Substitutions in an antibody Fv designed against a FeoA family protein

The target was a bacterial FeoA family protein.

Target sequence: MVPLAMCKEGEKVVVKGITGGRGIRTRLEGLGIVPGTVMEVLKSGPGPVVVKINGSRVALGFGEAMKIYVEEGA

Starting Fv, with VH and VL each numbered sequentially: VH: EVQLVESGGGLVKPGGSLRLSCAASGFTFSSYAMHWVRQTPEKRLEWVATIRSKSGSSYFPDSVKGRFTISRDNAKNSLYLQMNSLRAEDTAVYYCARAKTVKTIGGLDVMDVWGQGTTVTVSS VL: DIVMTQTPLSLSVTPGQPASISCKSSQRVPEIWDYSMLNWYLQKPGQSPQLLIYYVSNRASGVPDRFSGSGSGTDFTLKISRVEAEDVGVYYCMQFEGMSYTFGGGTKVEIK

This is the structural model for those sequences.
């Protein structure tokens, strides 16, 4: 398990959990980032991390992406 | 029975290189992330490397980053640690460890199985 | 830098008596969902470390119920309700944060 911000471009990952307070968890859940969400890493740091979720692109700040823990996808 | 056996330890001068091996048996090696952890003469435990099972992505603490490389050969059930530019503070017993995801939604990778260790001594 | 401070550094315990080991983190231990990323390892004499407790309070397979863990935030405790001769060794806490594993300095448990 690894922070999303530390994944390489092209990796397919599954969200395992989100660390941090209720505010960040609610915000990420509002973007469709919950346990079980499948993502593809389109851009890794430095700077914003971009993921693909169900065909949509989502940009995350590096700090946000460090709070999303993922596992290798199928 | 799950087993991990390290080898390749020895005496080396500062600035030298050494390659450690870890032979895995009793489980599907290619399905597990793997770690190297060292134990200093003062009995402190220090994480030194991780390699993921599928992507092969590797991770290191700043103390060894740029000097150590972790690799795996899934066909041979083998894990490797290449150590370059060795320093006296790298003297330790080196363990390989298996990362197992324990149950629950947030699943933590725990170091559930450790080898017996191989001793590296860096001395003039 | 994260520092994990274990107290005491060593314990000498009469068989059948309880033992308690403290682990204090310089920073809040991360919670992924409601699970704090804090584990305990035991290294028996002449052996490699073995997993004892994961996620603060969950016993690993084969670990007797006389071992229990508790704590949150920065303060964590491992308790042995009745120490037995097989419990001798060095106990380490460990936290997982970022993609880093940080161990405590260890607590040696001996039998009087």
């Amino acid at each position: 398990m690894v922070p999303l911000a530390m994944c390489k471009e092209g990796e397919k990952v599954v969200v395992k959990g989100i660390t941090g307070g209720r505010g960040i968890r609610t915000r990420l859940e509002g973007l469709g980032i919950v346990p079980g969400t499948v993502m593809e890493v389109l851009k890794s740091g430095p700077g914003p991390v971009v993921v693909k979720i169900n065909g949509s692109r989502v940009a995350l700040g590096f700090g946000e992406a460090m709070k999303i823990y993922v596992e290798e996808g199928a | 029975e799950v087993q991990l056996v390290e080898s390749g330890g020895g005496l080396v001068k500062p600035g030298g290189s050494l390659r450690l091996s870890c032979a895995a048996s009793g489980f599907t090696f290619s399905s597990y992330a793997m770690h190297w952890v060292r134990q200093t003469p003062e009995k402190r435990l220090e994480w030194v490397a991780t390699i993921r099972s599928k992507s092969g992505s590797s991770y290191f603490p700043d103390s060894v980053k740029g000097r150590f490389t972790i690799s795996r050969d899934n066909a041979k059930n083998s894990l490797y640690l290449q150590m370059n530019s060795l320093r006296a503070e790298d003297t330790a017993v080196y363990y390989c460890a298996r990362a197992k995801t324990v149950k629950t939604i947030g699943g933590l990778d725990v170091m559930d199985v450790w080898g017996q260790g191989t001793t590296v001594t860096v001395s003039s | 830098d994260i520092v994990m401070t274990q107290t005491p550094l060593s314990l000498s315990v009469t068989p059948g008596q309880p033992a308690s080991i403290s682990c204090k983190s310089s920073q809040r231990v991360p919670e992924i969902w409601d699970y704090s990323m804090l584990n305990w390892y035991l290294q028996k004499p002449g052996q490699s470390p073995q997993l004892l407790i994961y996620y603060v309070s969950n016993r690993a397979s084969g670990v007797p119920d006389r071992f229990s863990g508790s704590g949150s935030g920065t303060d964590f405790t491992l308790k042995i309700s009745r120490v037995e001769a097989e419990d001798v060794g060095v106990y380490y806490c460990m936290q997982f944060e970022g993609m880093s594993y940080t161990f405590g300095g260890g607590t040696k448990v001996e039998i009087k």

All structures and binding outcomes described here were predicted computationally, and none was measured.

(1) Mutant VL F96A showed diminished predicted binding relative to the starting design. VL F96, in CDR-L3, had packed against target M1 and Y69, and with alanine in its place the complex could not be modelled reliably. A methyl group covers far less surface than an aromatic ring, so the loss of this packing was a likely cause. The starting design remained the incumbent.

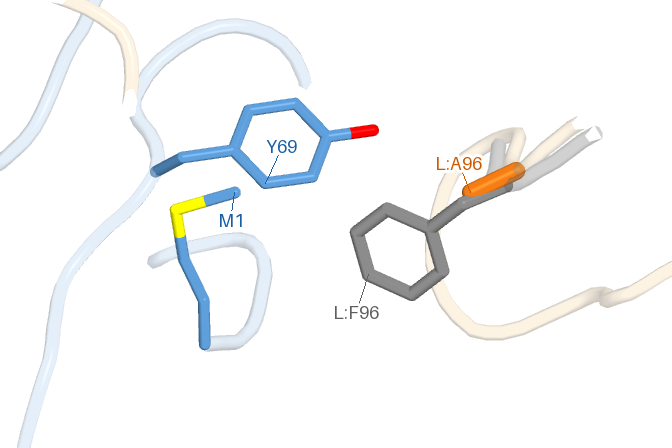
VL F96A beside target M1 and Y69, with the old side chain in gray, the new one in orange and target residues in blue. In every panel, a dashed line is a polar contact in that particular model; the text goes by what most predictions agree on, which may be fewer bonds.

(2) After VL E97R, the modelled interface was plausibly as stable as before. Both glutamate and arginine at this CDR-L3 position only grazed target Y69. The charge reversal probably mattered little because neither side chain had a charged partner on the target. The substitution was not retained.

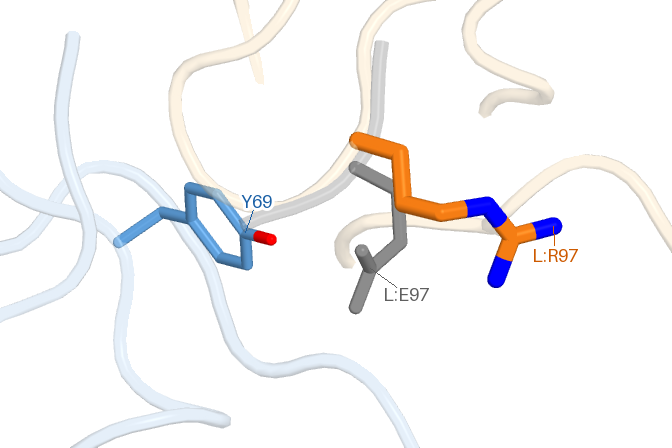
VL E97R beside target Y69.

(3) With VH R52N/VL I32L on the binder, predicted binding was down against the incumbent. VH R52, in CDR-H2, had formed a salt bridge with target E11 and rested against V2 and E72, while VL I32, in CDR-L1, had contacted target M1, G17 and Y69. The mutant gave no dependable binding geometry. A short, neutral asparagine cannot replace the salt bridge, and leucine branches differently from isoleucine, so either substitution could have contributed. Neither was kept.

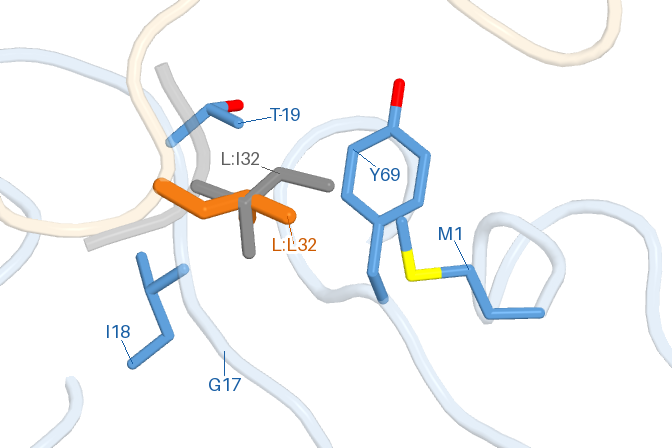
VL I32L with target M1, G17, I18, T19 and Y69.

(4) Mutant VH S53K had enhanced predicted binding. The CDR-H2 serine had hydrogen-bonded to target E72 through both its backbone and its side chain. Lysine kept the backbone bond and exchanged the other for packing against target E71. A longer, positively charged side chain probably suited this acidic stretch, although it formed no salt bridge in the model. The mutant became the incumbent.

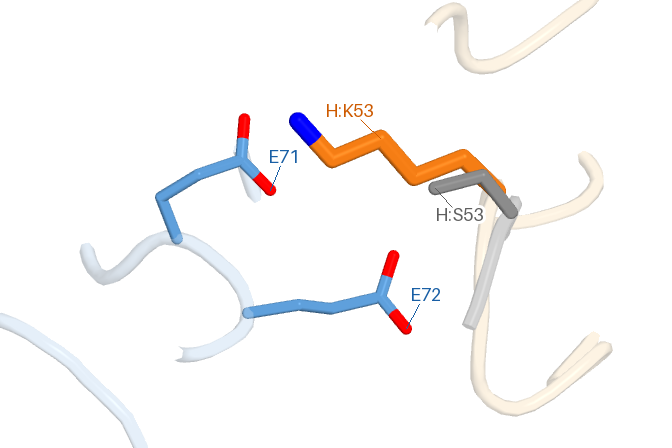
VH S53K beside target E71 and E72.

(5) The interface after VL I32N/VL M99V was predicted to be about as stable as before. In the incumbent, VL I32 lay against target M1, G17, T19 and Y69. Asparagine retained only G17 among these but added a hydrogen bond to the backbone of target I18, which may have offset the lost packing. Valine at VL 99, in CDR-L3, covered target V2, P3 and M6 as methionine had, suggesting that a smaller hydrophobic residue could serve there. Elsewhere, VH L108 lost contact with target M1. The incumbent was unchanged.

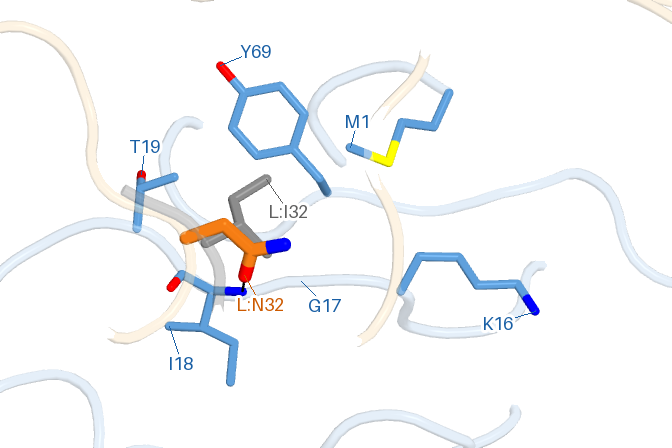
VL I32N with target M1, K16, G17, I18, T19 and Y69.

(6) VH I105R moved predicted binding up relative to the incumbent. The isoleucine, in CDR-H3, had made no consistent contact with the target, and arginine only brushed target K16. However, the neighboring VH G106 gained a backbone hydrogen bond to that lysine. The arginine's own contacts did not explain the improvement, which may have come from an adjustment of the loop. The substitution was carried forward with VH S53K.

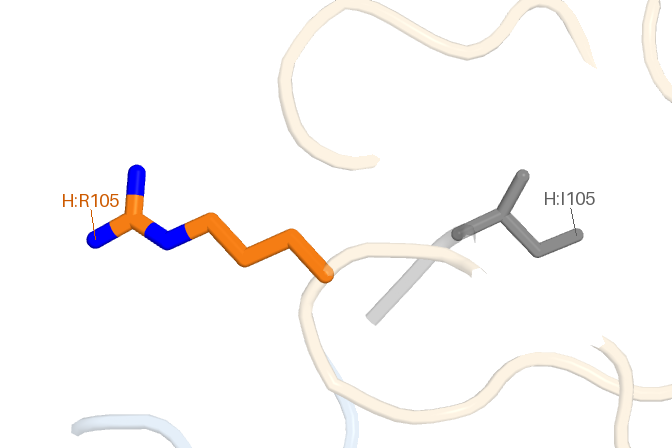
VH I105R, with the previous binder superimposed on the new pose and no target residue near enough to be drawn.

(7) Mutant VL G98M showed greatly diminished predicted binding. Methionine preserved the backbone hydrogen bond that this CDR-L3 glycine had made to target Y69, and it added packing against target M66. Elsewhere, though, VL M37 no longer packed against target Y69, and VH G107 lost its backbone hydrogen bond to target K16. Making room for a large side chain may have shifted the Fv at a cost that the new contact could not repay. Glycine was retained.

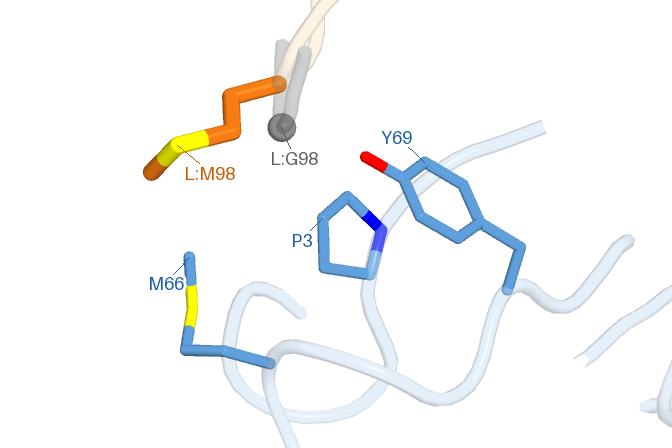
VL G98M with target P3, M66 and Y69.

(8) After VH D109Y/VL P30L, the modelled interface was plausibly more stable. VH D109, in CDR-H3, had hydrogen-bonded to the backbone of target M1 but placed a negative charge near target E71. Tyrosine removed that charge and packed against target M1, K16 and E71. In CDR-L1, VL P30 had scarcely reached target T19, whereas leucine lay against both T19 and Y69. Salt bridges also appeared from VH R52 to target E71 and from VH R105 to target E29, and VH L108 gained packing against target K16. In exchange, VH R52 lost contact with target V2, and VH K54 and VH Y59 lost hydrogen bonds to the target backbone at G73 and M6, respectively. Relief of charge repulsion and fuller packing were both reasonable explanations, but the two substitutions could not be credited separately. Both entered the incumbent.

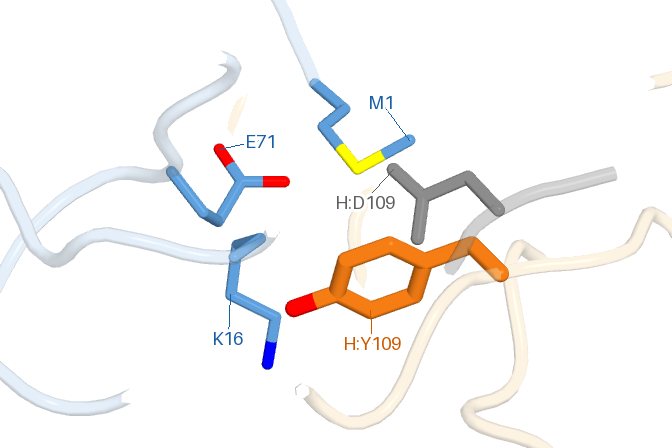
VH D109Y with target M1, K16 and E71.

(9) With VL L30F/VL D34E on the binder, predicted binding fell far below that of the incumbent. Within CDR-L1, L30 had packed against target T19 and Y69, and D34 had formed a salt bridge with R25 on a target helix. The mutant could not be placed on the target with confidence. Phenylalanine may have been too bulky, or the extra methylene of glutamate may have misaligned the salt bridge despite conserving the charge. The pair was discarded.

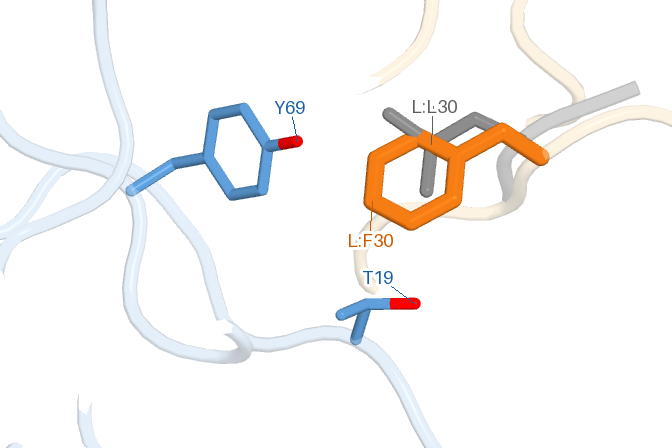
VL L30F beside target T19 and Y69.

(10) Mutant VH S57N/VH G106K had sharply diminished predicted binding. In CDR-H2, serine had been in marginal contact with target E11, whereas asparagine hydrogen-bonded to it and packed against target K8. Nearby, VH R52 gained a salt bridge with target E72, VH S55 a hydrogen bond to target E11, and VH Y59 one to the backbone of target M6. In CDR-H3, however, lysine lost the backbone hydrogen bond that glycine had made to target K16 and only skimmed that residue. The VH G107 hydrogen bond and VH L108 packing to target K16 disappeared too, as did the salt bridge from VH R105 to target E29. Disruption of CDR-H3 seemed to outweigh the gains in CDR-H2, although neither substitution was tested alone. The incumbent stood.

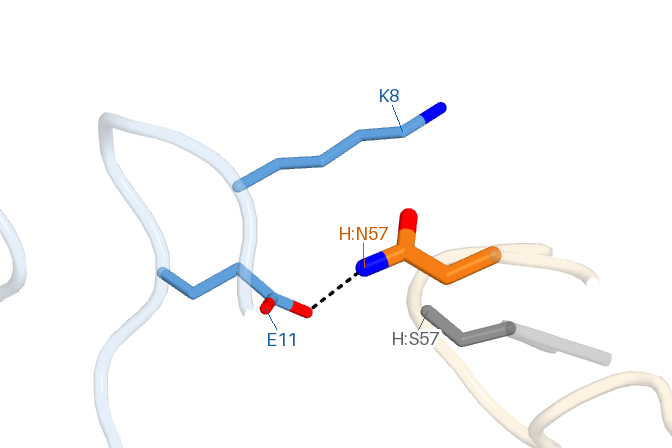
VH S57N beside target K8 and E11.

(11) The interface after VH G107N/VL L30F was predicted to be much less stable. VH G107, in CDR-H3, had made a backbone hydrogen bond to target K16, and VL L30 had covered target T19 and Y69. No reliable structure emerged for the mutant complex. VL L30F had now appeared in two large losses, which cast suspicion on the aromatic ring without isolating it, since asparagine could also have disturbed a loop conformation that depended on glycine. Neither substitution was kept.

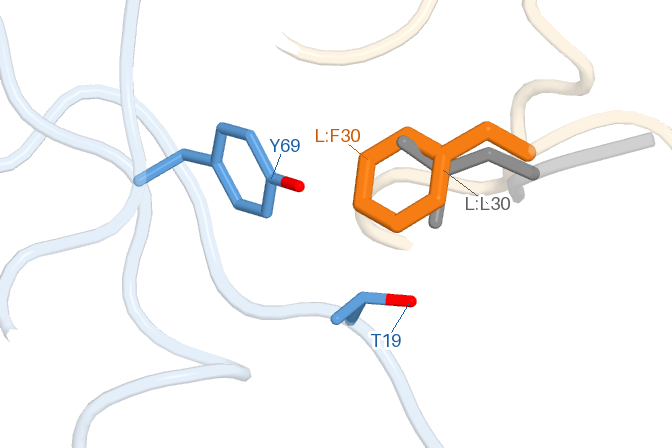
VL L30F with target T19 and Y69.

(12) VL L30Q/VL F96W left predicted binding roughly level with the incumbent. Glutamine packed against target T19 and Y69 as leucine had, and added a hydrogen bond to Y69. Tryptophan reproduced the contacts of phenylalanine with target M1 and Y69. VH R52 traded its salt bridge with target E71 for packing against V2, while VH Y109 gained a hydrogen bond to target E71. The preserved packing at both substituted positions probably accounted for the similar outcome. The pair was not adopted.

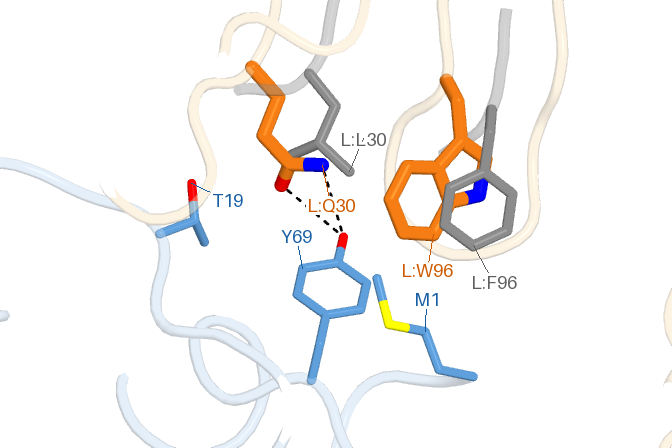
VL L30Q/VL F96W with target M1, T19 and Y69.

(13) Mutant VH A99D/VL E97H showed enhanced predicted binding. Neither alanine nor aspartate at VH 99, at the base of CDR-H3, made a persistent target contact, and histidine at VL 97 touched target Y69 as lightly as glutamate had. The contacts therefore did not explain the result. An indirect effect on loop conformation or charge distribution was possible, but could not be assigned to either residue. The mutant became the incumbent.

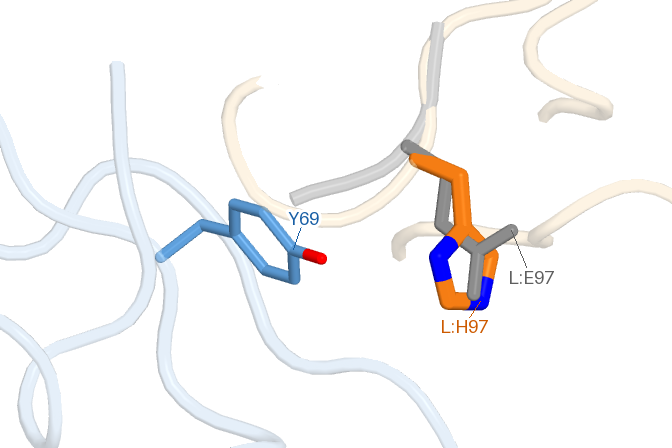
VL E97H beside target Y69.

(14) After VH K54R/VH L108I, the modelled interface was plausibly far less stable. In CDR-H2, arginine kept the backbone hydrogen bond to target E72 but lost the packing that lysine had made against target A74. In CDR-H3, leucine had contacted target M1 and K16, whereas isoleucine reached only M1. Also lost were the salt bridges from VH R52 to target E71 and from VH R105 to target E29, and the backbone hydrogen bond from VH G107 to target K16. New packing of VH Y59 against target M6 and a hydrogen bond from VH Y109 to target E71 evidently did not compensate. Both substitutions were chemically conservative, but branching closer to the backbone at VH 108 may have reshaped CDR-H3, and a contribution from arginine could not be excluded. Neither was retained.

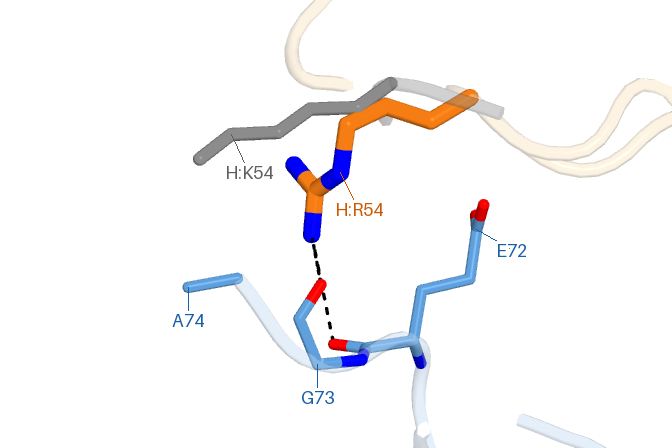
VH K54R with target E72, G73 and A74.

(15) With VH G106P on the binder, predicted binding was down steeply against the incumbent. The glycine's backbone hydrogen bond to target K16 gave way to a glancing contact. VH L108 and VH Y109 both stopped packing against that lysine, and VH R105 lost its salt bridge with target E29. These losses apparently outweighed new packing of VH K53 against target E72 and new hydrogen bonds from VH Y59 to the target M6 backbone and from VH Y109 to target E71. Because lysine at VH 106 had accompanied similar losses, the loop probably relied on the small size or conformational freedom of glycine. The substitution was rejected.

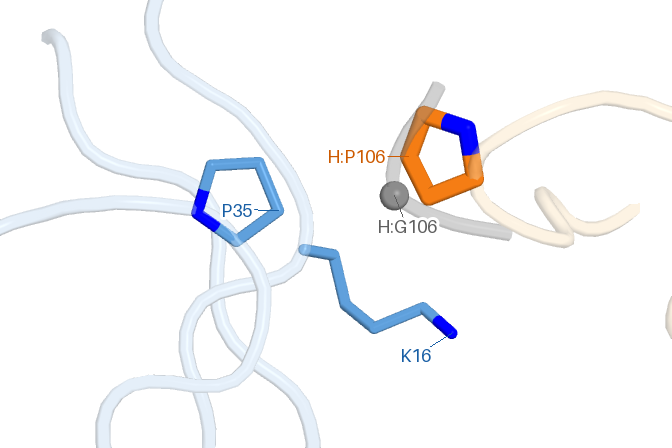
VH G106P with target K16 and P35.

The best design overall was mutant 13, which carried VH S53K/A99D/I105R/D109Y and VL P30L/E97H. Its predicted binding was far better than that of the starting Fv, and its interface was modelled with confidence.

Final Fv: VH: EVQLVESGGGLVKPGGSLRLSCAASGFTFSSYAMHWVRQTPEKRLEWVATIRKKSGSSYFPDSVKGRFTISRDNAKNSLYLQMNSLRAEDTAVYYCARDKTVKTRGGLYVMDVWGQGTTVTVSS VL: DIVMTQTPLSLSVTPGQPASISCKSSQRVLEIWDYSMLNWYLQKPGQSPQLLIYYVSNRASGVPDRFSGSGSGTDFTLKISRVEAEDVGVYYCMQFHGMSYTFGGGTKVEIK

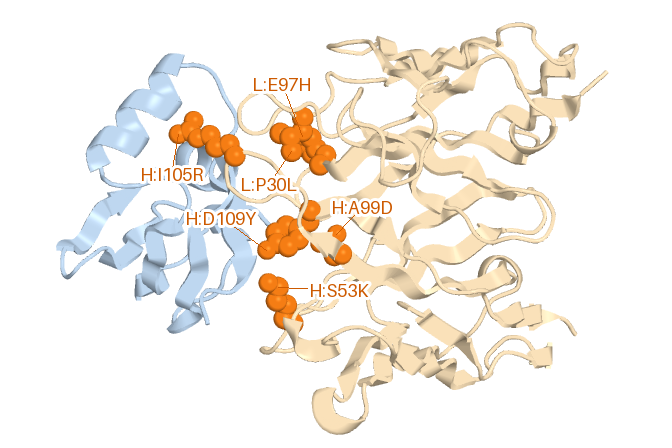
The whole final complex, with the target in pale blue, the binder in pale orange and the side chains that differ from the start as orange spheres.

Taken together, the predictions favored basic residues facing the target's acidic side chains. VH R52 bridged to target E11 and E71, and VH R105 to target E29, while lysine was preferred to serine at VH 53. The backbone of VH 53 to 55 and the hydroxyl of VH S55 held target E72. Around target K16, the favored CDR-H3 had glycines at VH 106 and 107 making backbone hydrogen bonds, followed by leucine at 108 and an uncharged aromatic residue at 109, both of which also covered target M1.

In VL, the predictions favored a large aromatic residue at 96 against target M1 and Y69, a medium-sized side chain such as leucine or glutamine at 30, and a hydrophobic one at 99. VL I32 and W33 lay along the target strand around G17, with W33 hydrogen-bonded to its backbone, and VL D34 paired with target R25. The clearest changes to avoid were removing the ring at VL 96, adding bulk at VL G98 and replacing VH G106. Evidence from paired substitutions alone also cautioned against VL L30F and against altering VH R52, G107 or L108. New contacts elsewhere did not rescue predicted binding in any mutant that loosened the hold of CDR-H3 on target K16.